The target is a type II toxin-antitoxin system VapC family toxin from a Candidatus Diapherotrites archaeon.

Target sequence: MTCLESDFLIALMHKDAEAVQKFLNLEKGSLPLCITPITAAELFHGAFKSKNPSELEKVESVLSALGFLYFDFLSAKYCGSIMAFLDKAGHIGDLDTLTGAICARYGETLVTKNIKHFSKIKNLKIETW

Starting nanobody, numbered sequentially along the chain: QVQLVESGGGSVQAGGSLRLSCAASGYDRNPSSAAWFRQAPGKGDERVAVIFTMFDLTNYADSVKGRFTISQDNAKNTVYLQMNSLKPEDTALYYCASREVLGRFGPVTNWGQGTQVTVSS

Folding the sequences together gives this model.
Amino acid sequence: MTCLESDFLIALMHKDAEAVQKFLNLEKGSLPLCITPITAAELFHGAFKSKNPSELEKVESVLSALGFLYFDFLSAKYCGSIMAFLDKAGHIGDLDTLTGAICARYGETLVTKNIKHFSKIKNLKIETW
Amino acid sequence: QVQLVESGGGSVQAGGSLRLSCAASGYDRNPSSAAWFRQAPGKGDERVAVIFTMFDLTNYADSVKGRFTISQDNAKNTVYLQMNSLKPEDTALYYCASREVLGRFGPVTNWGQGTQVTVSS
Repeated sequence: MTCLESDFLIALMHKDAEAVQKFLNLEKGSLPLCITPITAAELFHGAFKSKNPSELEKVESVLSALGFLYFDFLSAKYCGSIMAFLDKAGHIGDLDTLTGAICARYGETLVTKNIKHFSKIKNLKIETW
Repeated sequence: QVQLVESGGGSVQAGGSLRLSCAASGYDRNPSSAAWFRQAPGKGDERVAVIFTMFDLTNYADSVKGRFTISQDNAKNTVYLQMNSLKPEDTALYYCASREVLGRFGPVTNWGQGTQVTVSS
């Protein structure tokens, strides 16, 4: 699957031209589009912070259309390994570490503009948008 | 449970127009996308148009771009395909599909039975 980070989804919901073009290319591909629980939580946080019921409905509609990569036992093991490496290589923040660990555990490509942070995660495939 | 019923097919001269309709019923929840496919005699299926409801975005096959327009009416649970400047090559069985998960081959897809479009030269 191809995993979408929150920065991409937010830009896409706002009709950002680069995000739209990336989405149209991705949706033509053979792989399902998915998210992590971290990305879902970030979008819900924005919607609840807005206190606007229509934003919550929009987020629910978007997330229900995507596959979901669960944080399982192997994800936890991958995350621990990555955190131990980053103690030496430089931390990237807990949420980014969790997102990257899940994508690496499932062997999925992550779509994000945050190349600087996620490139520190070994064996993580990254596509910018 | 989900039923997709196409209508609006028929015979038309080259250069003419047709509007196809796909009426949907029986959804537990709204689909993530709706698409029109066609199958010409002796050829495989081709997705000619798709609409992504949550993003209000459309995409088209190169062979129909600029001539076909997909749209939807959420109040009627109906998806349309406006076909203009029809060519004999557009002769095919046209059918609609819906998906719950994005991507070309999502885990759940619903299909209609199709409506025939015949374009005479």

All structures and changes in binding described here were computed, and none was confirmed by measurement.

## Mutant 1: N30P/M54A/R99K/V101I

With N30P/M54A/R99K/V101I, the nanobody was predicted to bind more readily, and this mutant became the parent, the design to beat. In CDR2, Ala54 kept methionine's packing against the target's Ser61 and Val62 but gave up Ala65. In CDR3, the longer Ile101 settled against target Leu66 and Gly67, which valine had only grazed. Positions 30 and 99 made no steady contact. Better hydrophobic packing may have helped, though no substitution was tested alone.

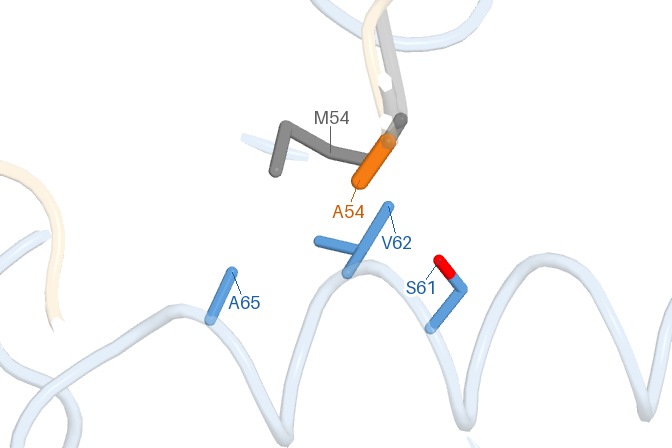
M54A beside target Ser61, Val62 and Ala65, with the old side chain gray, the new one orange and the target's residues blue. Throughout, dashed lines are the polar contacts of just the one model drawn; some don't hold up in repeat predictions, and the text doesn't count them.

## Mutant 2: V50T/L102I/R104Y

Against V50T/L102I/R104Y, the parent was predicted to remain the better binder. In CDR3, Leu102 had made backbone hydrogen bonds to the target's Leu33 and Ala65, and isoleucine kept only the latter. Tyr104 lost arginine's contacts with target Glu27 and Lys28, while Thr50 made no steady contact. Isoleucine branches close to the backbone and may have suited this loop less well.

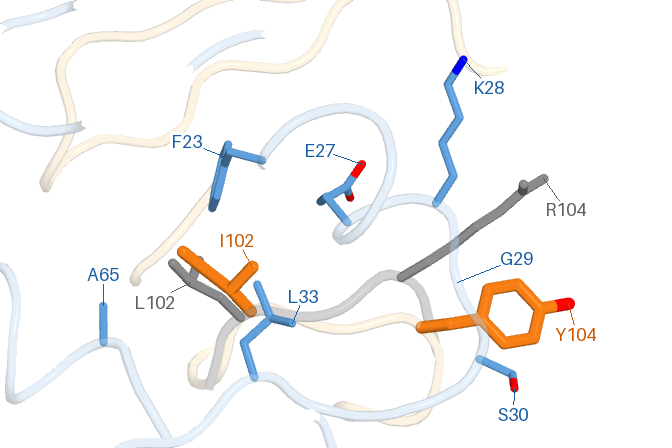
L102I and R104Y near target Phe23, Glu27, Lys28, Leu33 and Ala65.

## Mutant 3: S32I/I101V/F105G

S32I/I101V/F105G was computed to reduce affinity. In CDR1, Ile32 lay against the target's Ala65 just as serine had. But Val101 let go of target Leu66 and Gly67, Gly105 lost phenylalanine's contact with target Ser30, and the binder's Leu102 lost its backbone hydrogen bonds. Trimming these side chains apparently loosened CDR3.

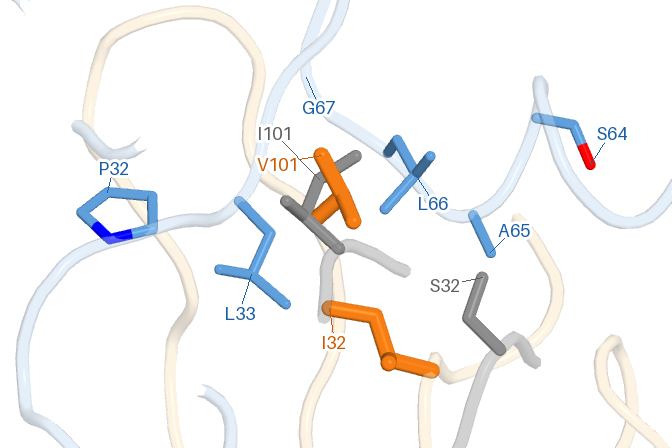
I101V and S32I near target Ala65, Leu66 and Gly67.

## Mutant 4: N59D/L102M/R104K

Carrying N59D/L102M/R104K, the nanobody was expected to bind less readily. Asp59 traded a hydrogen bond to the target's Glu27 for a salt bridge with Lys28. Met102, however, kept none of leucine's contacts, and Lys104 only skimmed a different patch. The new charge pair probably could not repay the loss of CDR3's hold.

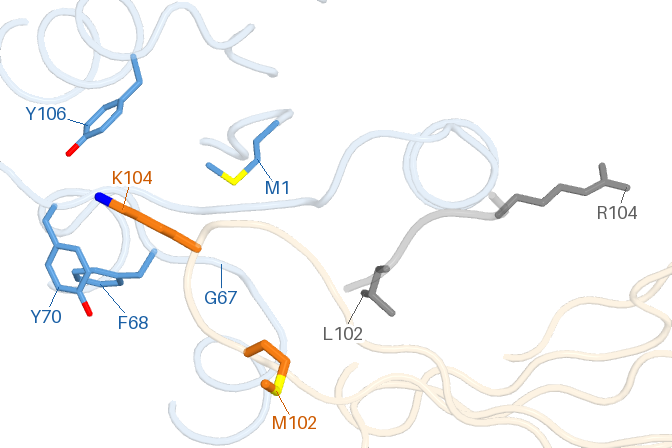
L102M and R104K near target Met1, Gly67 and Tyr106, with the old binder laid onto the new pose.

## Mutant 5: R29S/A54F/D56E

The parent was predicted to outperform R29S/A54F/D56E. Locally, the changes looked attractive: Phe54 reached the target's Ala65, and the longer Glu56 formed a salt bridge with its Lys15. Yet Ser29 lost a faint contact, and the binder's Phe55 and Arg104 both lost backbone hydrogen bonds. A bulky ring at position 54 may have unsettled the surrounding fit.

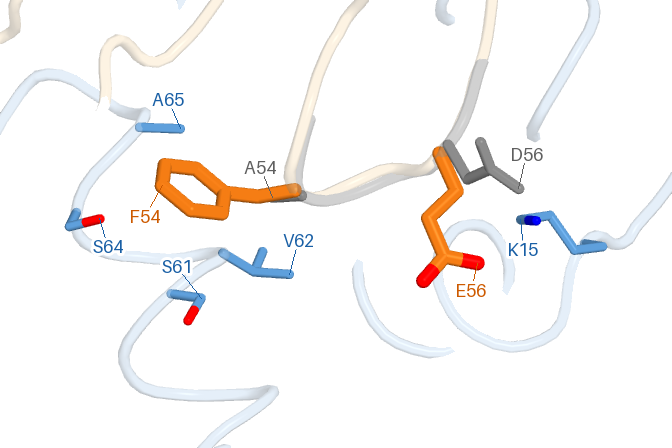
A54F and D56E near target Lys15, Ser61, Val62 and Ala65.

## Mutant 6: D28T/S32L/F105N

D28T/S32L/F105N was an affinity-enhancing change in the model and became the parent. The pose shifted. Leu32 lightly touched the target's Phe23, Leu33, Ala65 and Leu66, while Thr28 and Asn105 made no steady contact. Nearby in CDR1, Arg29 gained hydrogen bonds to the backbone of target Ser64 and Leu66, and Pro30 packed against Ser64. This closer engagement of CDR1 seemingly outweighed losses elsewhere, including the bond from binder Asn59 to target Glu27.

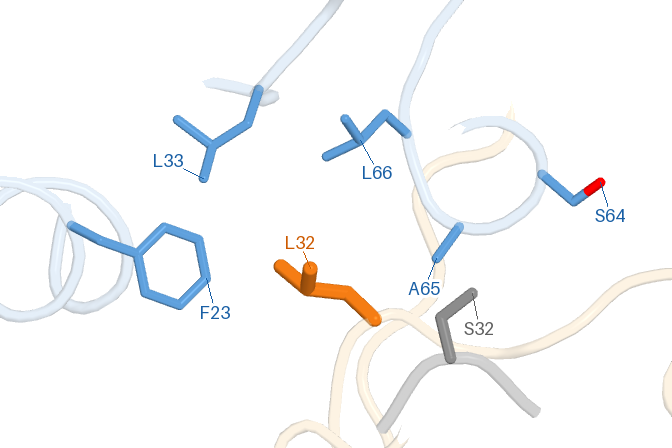
S32L among target Phe23, Leu33, Ala65 and Leu66.

## Mutant 7: F52D/A54Q/P107Y

With F52D/A54Q/P107Y, the nanobody was predicted to bind far less readily, and no reliable pose emerged. In the parent, Phe52 had rested on the target's Phe23, Leu24 and Glu27, and Pro107 on its Ser30, Leu31 and Pro32. Aspartate would put a negative charge beside nonpolar and acidic neighbors, while Gln54 and Tyr107 would need extra room. Without a pose, these remain guesses.

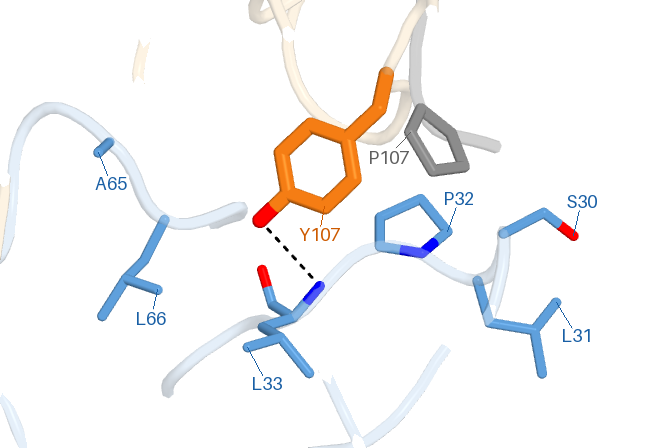
P107Y near target Ser30, Leu31 and Pro32.

## Mutant 8: L32G/A54Q/G103N

Next to L32G/A54Q/G103N, the parent was by far the better predicted binder. Gly32 retained only a faint touch on the target's Ala65, Gln54 exchanged target Val62 for Ala65, and Asn103 found no steady partner. The binder's Arg29 and Pro30 also lost contacts, suggesting that part of CDR1's recent gain had come undone.

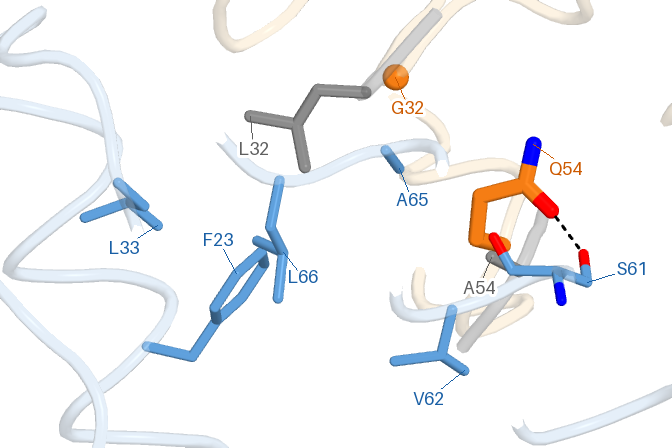
A54Q and L32G near target Phe23, Ser61, Val62 and Ala65.

## Mutant 9: F55L/D56Y/I101W/G106P

F55L/D56Y/I101W/G106P lowered the computed affinity. Leu55 kept most of phenylalanine's hydrophobic partners and added a backbone hydrogen bond to the target's Lys15, but the uncharged Tyr56 lost the salt bridge to that lysine. Trp101 left target Leu66 and Gly67 for Leu33 and Ala65, and Pro106 barely met the target. The lost charge pair or the bulk at position 101 could have been responsible.

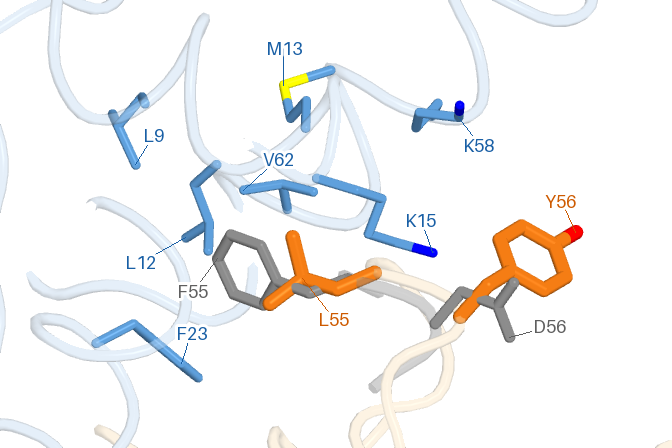
F55L and D56Y near target Leu12, Lys15, Phe23 and Val62.

## Mutant 10: L32V/F52Y/L57E

Given L32V/F52Y/L57E, the nanobody was expected to bind much less readily and had no dependable pose. Leu57 had packed against the target's Lys15, Val20 and Phe23, a largely nonpolar surface where burying glutamate would probably be costly. Tyr52 also brought a hydroxyl to a packing site, and Val32 shortened CDR1's reach.

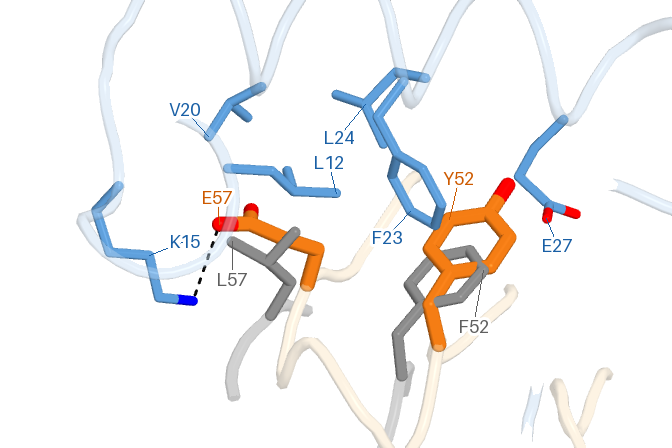
L57E and F52Y near target Lys15, Val20, Phe23 and Glu27.

## Mutant 11: L32D/A54H/L57F/N59Y

The parent was predicted to beat L32D/A54H/L57F/N59Y by a wide margin. His54 gained hydrogen bonds to the target's Ser61, Phe57 added target Leu12, and Tyr59 stayed on target Leu24, so these contacts did not explain the drop. Asp32, though, placed a charge against target Ala65, and the binder's Arg29 and Pro30 again lost contacts, pointing to trouble in CDR1.

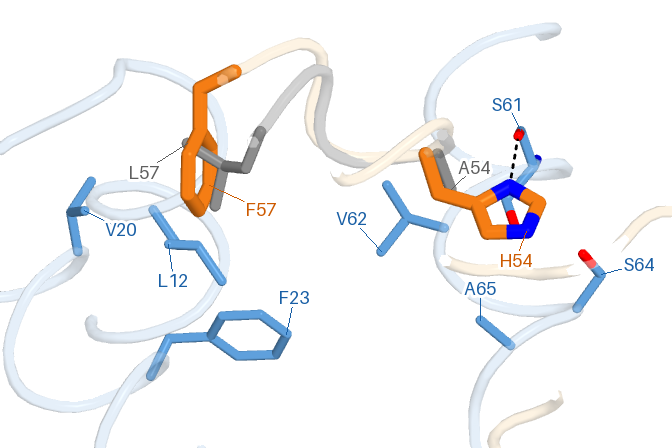
L57F and A54H near target Leu12, Phe23, Ser61 and Val62.

## Mutant 12: P30W/F55H/R104Y

P30W/F55H/R104Y sharply reduced predicted affinity and left no trustworthy pose. Phe55 had sat among the target's Leu9, Leu12, Phe23 and Val62, an oily pocket likely to disfavor polar histidine. The mutant also replaced Pro30, which had rested on target Ser64, and Arg104, which by then lay against target Met1, Leu69 and Tyr106.

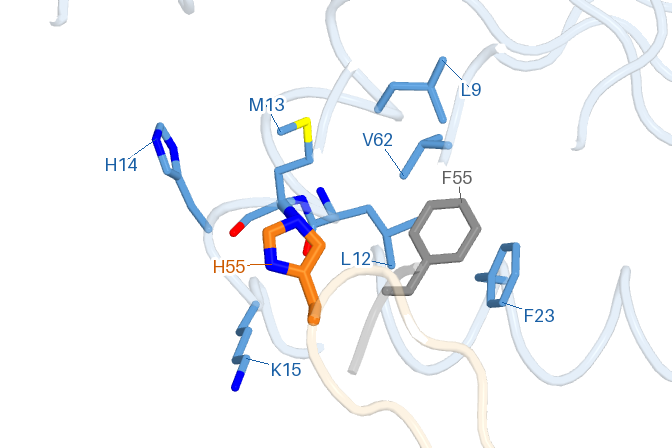
F55H near target Leu9, Leu12, Phe23 and Val62.

## Mutant 13: N59L/G103F/R104W

With N59L/G103F/R104W, the modelled nanobody bound far less readily. Leu59 kept asparagine's contact with the target's Leu24, and Phe103 found target Phe68 and Leu69. But Trp104 lost all of arginine's packing, and binder Ile101 slipped off target Gly67. The loop may have needed glycine's flexibility, arginine's long reach, or both.

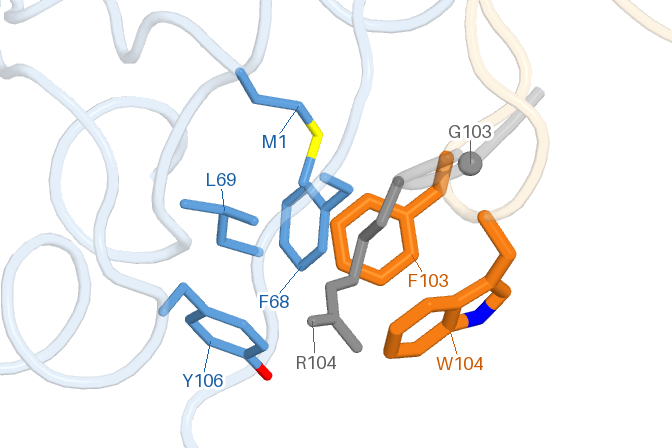
R104W and G103F near target Met1, Phe68, Leu69 and Tyr106.

## Mutant 14: F52V/F55L/L57I

F52V/F55L/L57I was predicted to outperform the parent and took its place. All three CDR2 positions stayed hydrophobic. Val52 kept only the target's Phe23, while Ile57 left that ring and gained target Leu12 and Leu24. Leu55 lay against target Leu12, Met13, Lys58 and Val62, with a backbone hydrogen bond to Lys15.

The smaller side chains may have let CDR1 move in, since Leu32 now packed on target Phe23 and binder Ser33 hydrogen-bonded to target Glu27. Binder Asp56 lost its salt bridge, so that pair was apparently dispensable. F55L had also appeared in the unsuccessful mutant 9, so it could not be credited alone.

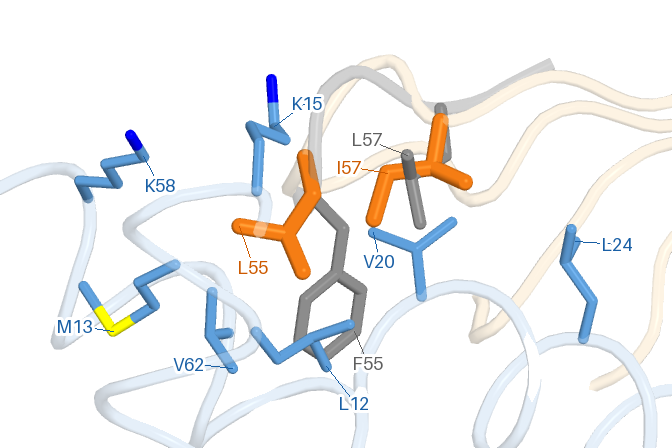
F55L and L57I near target Leu12, Met13, Lys15, Val20 and Val62.

## Mutant 15: T53P/G106E/V108E

T53P/G106E/V108E was strongly affinity-reducing in the model. None of these positions had made more than a glancing contact, so the damage was probably indirect. Pro53 may have strained CDR2, where Leu55 lost the target's Met13 and its bond to Lys15. The glutamates added charge to CDR3 without finding partners on the target.

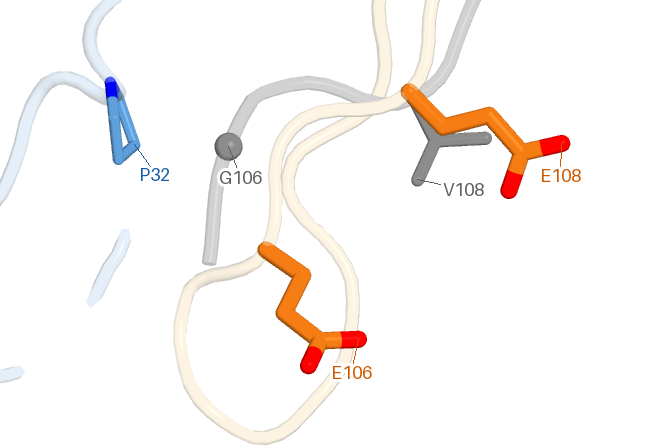
G106E and V108E with target Pro32.

## Mutant 16: L32I/I101V/G103R

With L32I/I101V/G103R, the nanobody was predicted to bind much less readily. Ile32 kept the target's Phe23 but traded Glu27 for Ala65, and Val101 exchanged target Leu66 for Leu33. Arg103 reached target Phe68, while its neighbor Arg104 lost target Met1 and Tyr106. As in mutant 13, a large side chain at position 103 may have pulled CDR3 out of place.

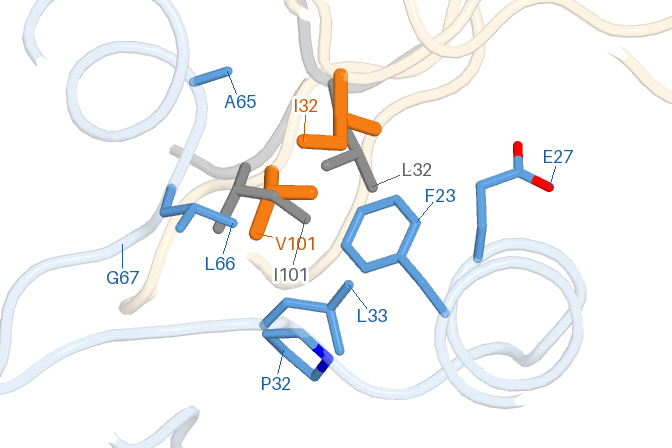
I101V and L32I near target Phe23, Glu27, Leu33 and Leu66.

## What the target wants

The best design was mutant 14, predicted to bind far better than the starting nanobody, with a confidently modelled interface. It carried D28T/N30P/S32L/F52V/M54A/F55L/L57I/R99K/V101I/F105N.

Final sequence: QVQLVESGGGSVQAGGSLRLSCAASGYTRPPLSAAWFRQAPGKGDERVAVIVTALDITNYADSVKGRFTISQDNAKNTVYLQMNSLKPEDTALYYCASKEILGRNGPVTNWGQGTQVTVSS

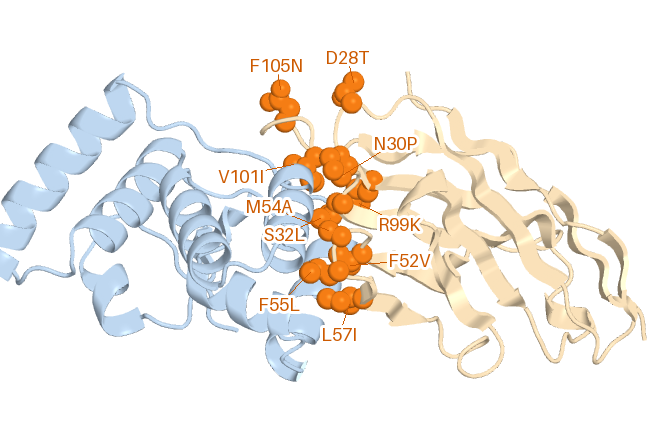
The final complex, with the target pale blue, the binder pale orange and side chains that differ from the start as orange spheres.

The predictions favored moderately sized hydrophobic side chains on the target's helical face around Leu12, Val20, Phe23 and Val62. The binder's Val52, Leu55 and Ile57 supplied them, with a small Ala54 against target Ser61 and Val62. In CDR1, they favored Leu32 on target Phe23, Pro30 on target Ser64, and Arg29 bonding to the backbone of target Ser64 and Leu66.

Target Glu27 was the polar hub, taking a salt bridge from framework Arg47, a hydrogen bond from binder Ser33 and, at its backbone, another from binder Lys99. In CDR3, the preferred set was Ile101 on target Pro32 and Leu66, Pro107 on target Ser30 to Pro32, and Arg104 along target Met1, Leu69 and Tyr106, paired with Glu108.

The predictions disfavored polar or charged groups at binder positions 52, 55 and 57, anything larger than alanine at 54, and replacing Leu32, Ile101, Leu102, Gly103 or Arg104. Because substitutions always came in groups, these are patterns rather than isolated effects. A new contact often came with losses elsewhere, and the favored designs kept all three loops engaged together.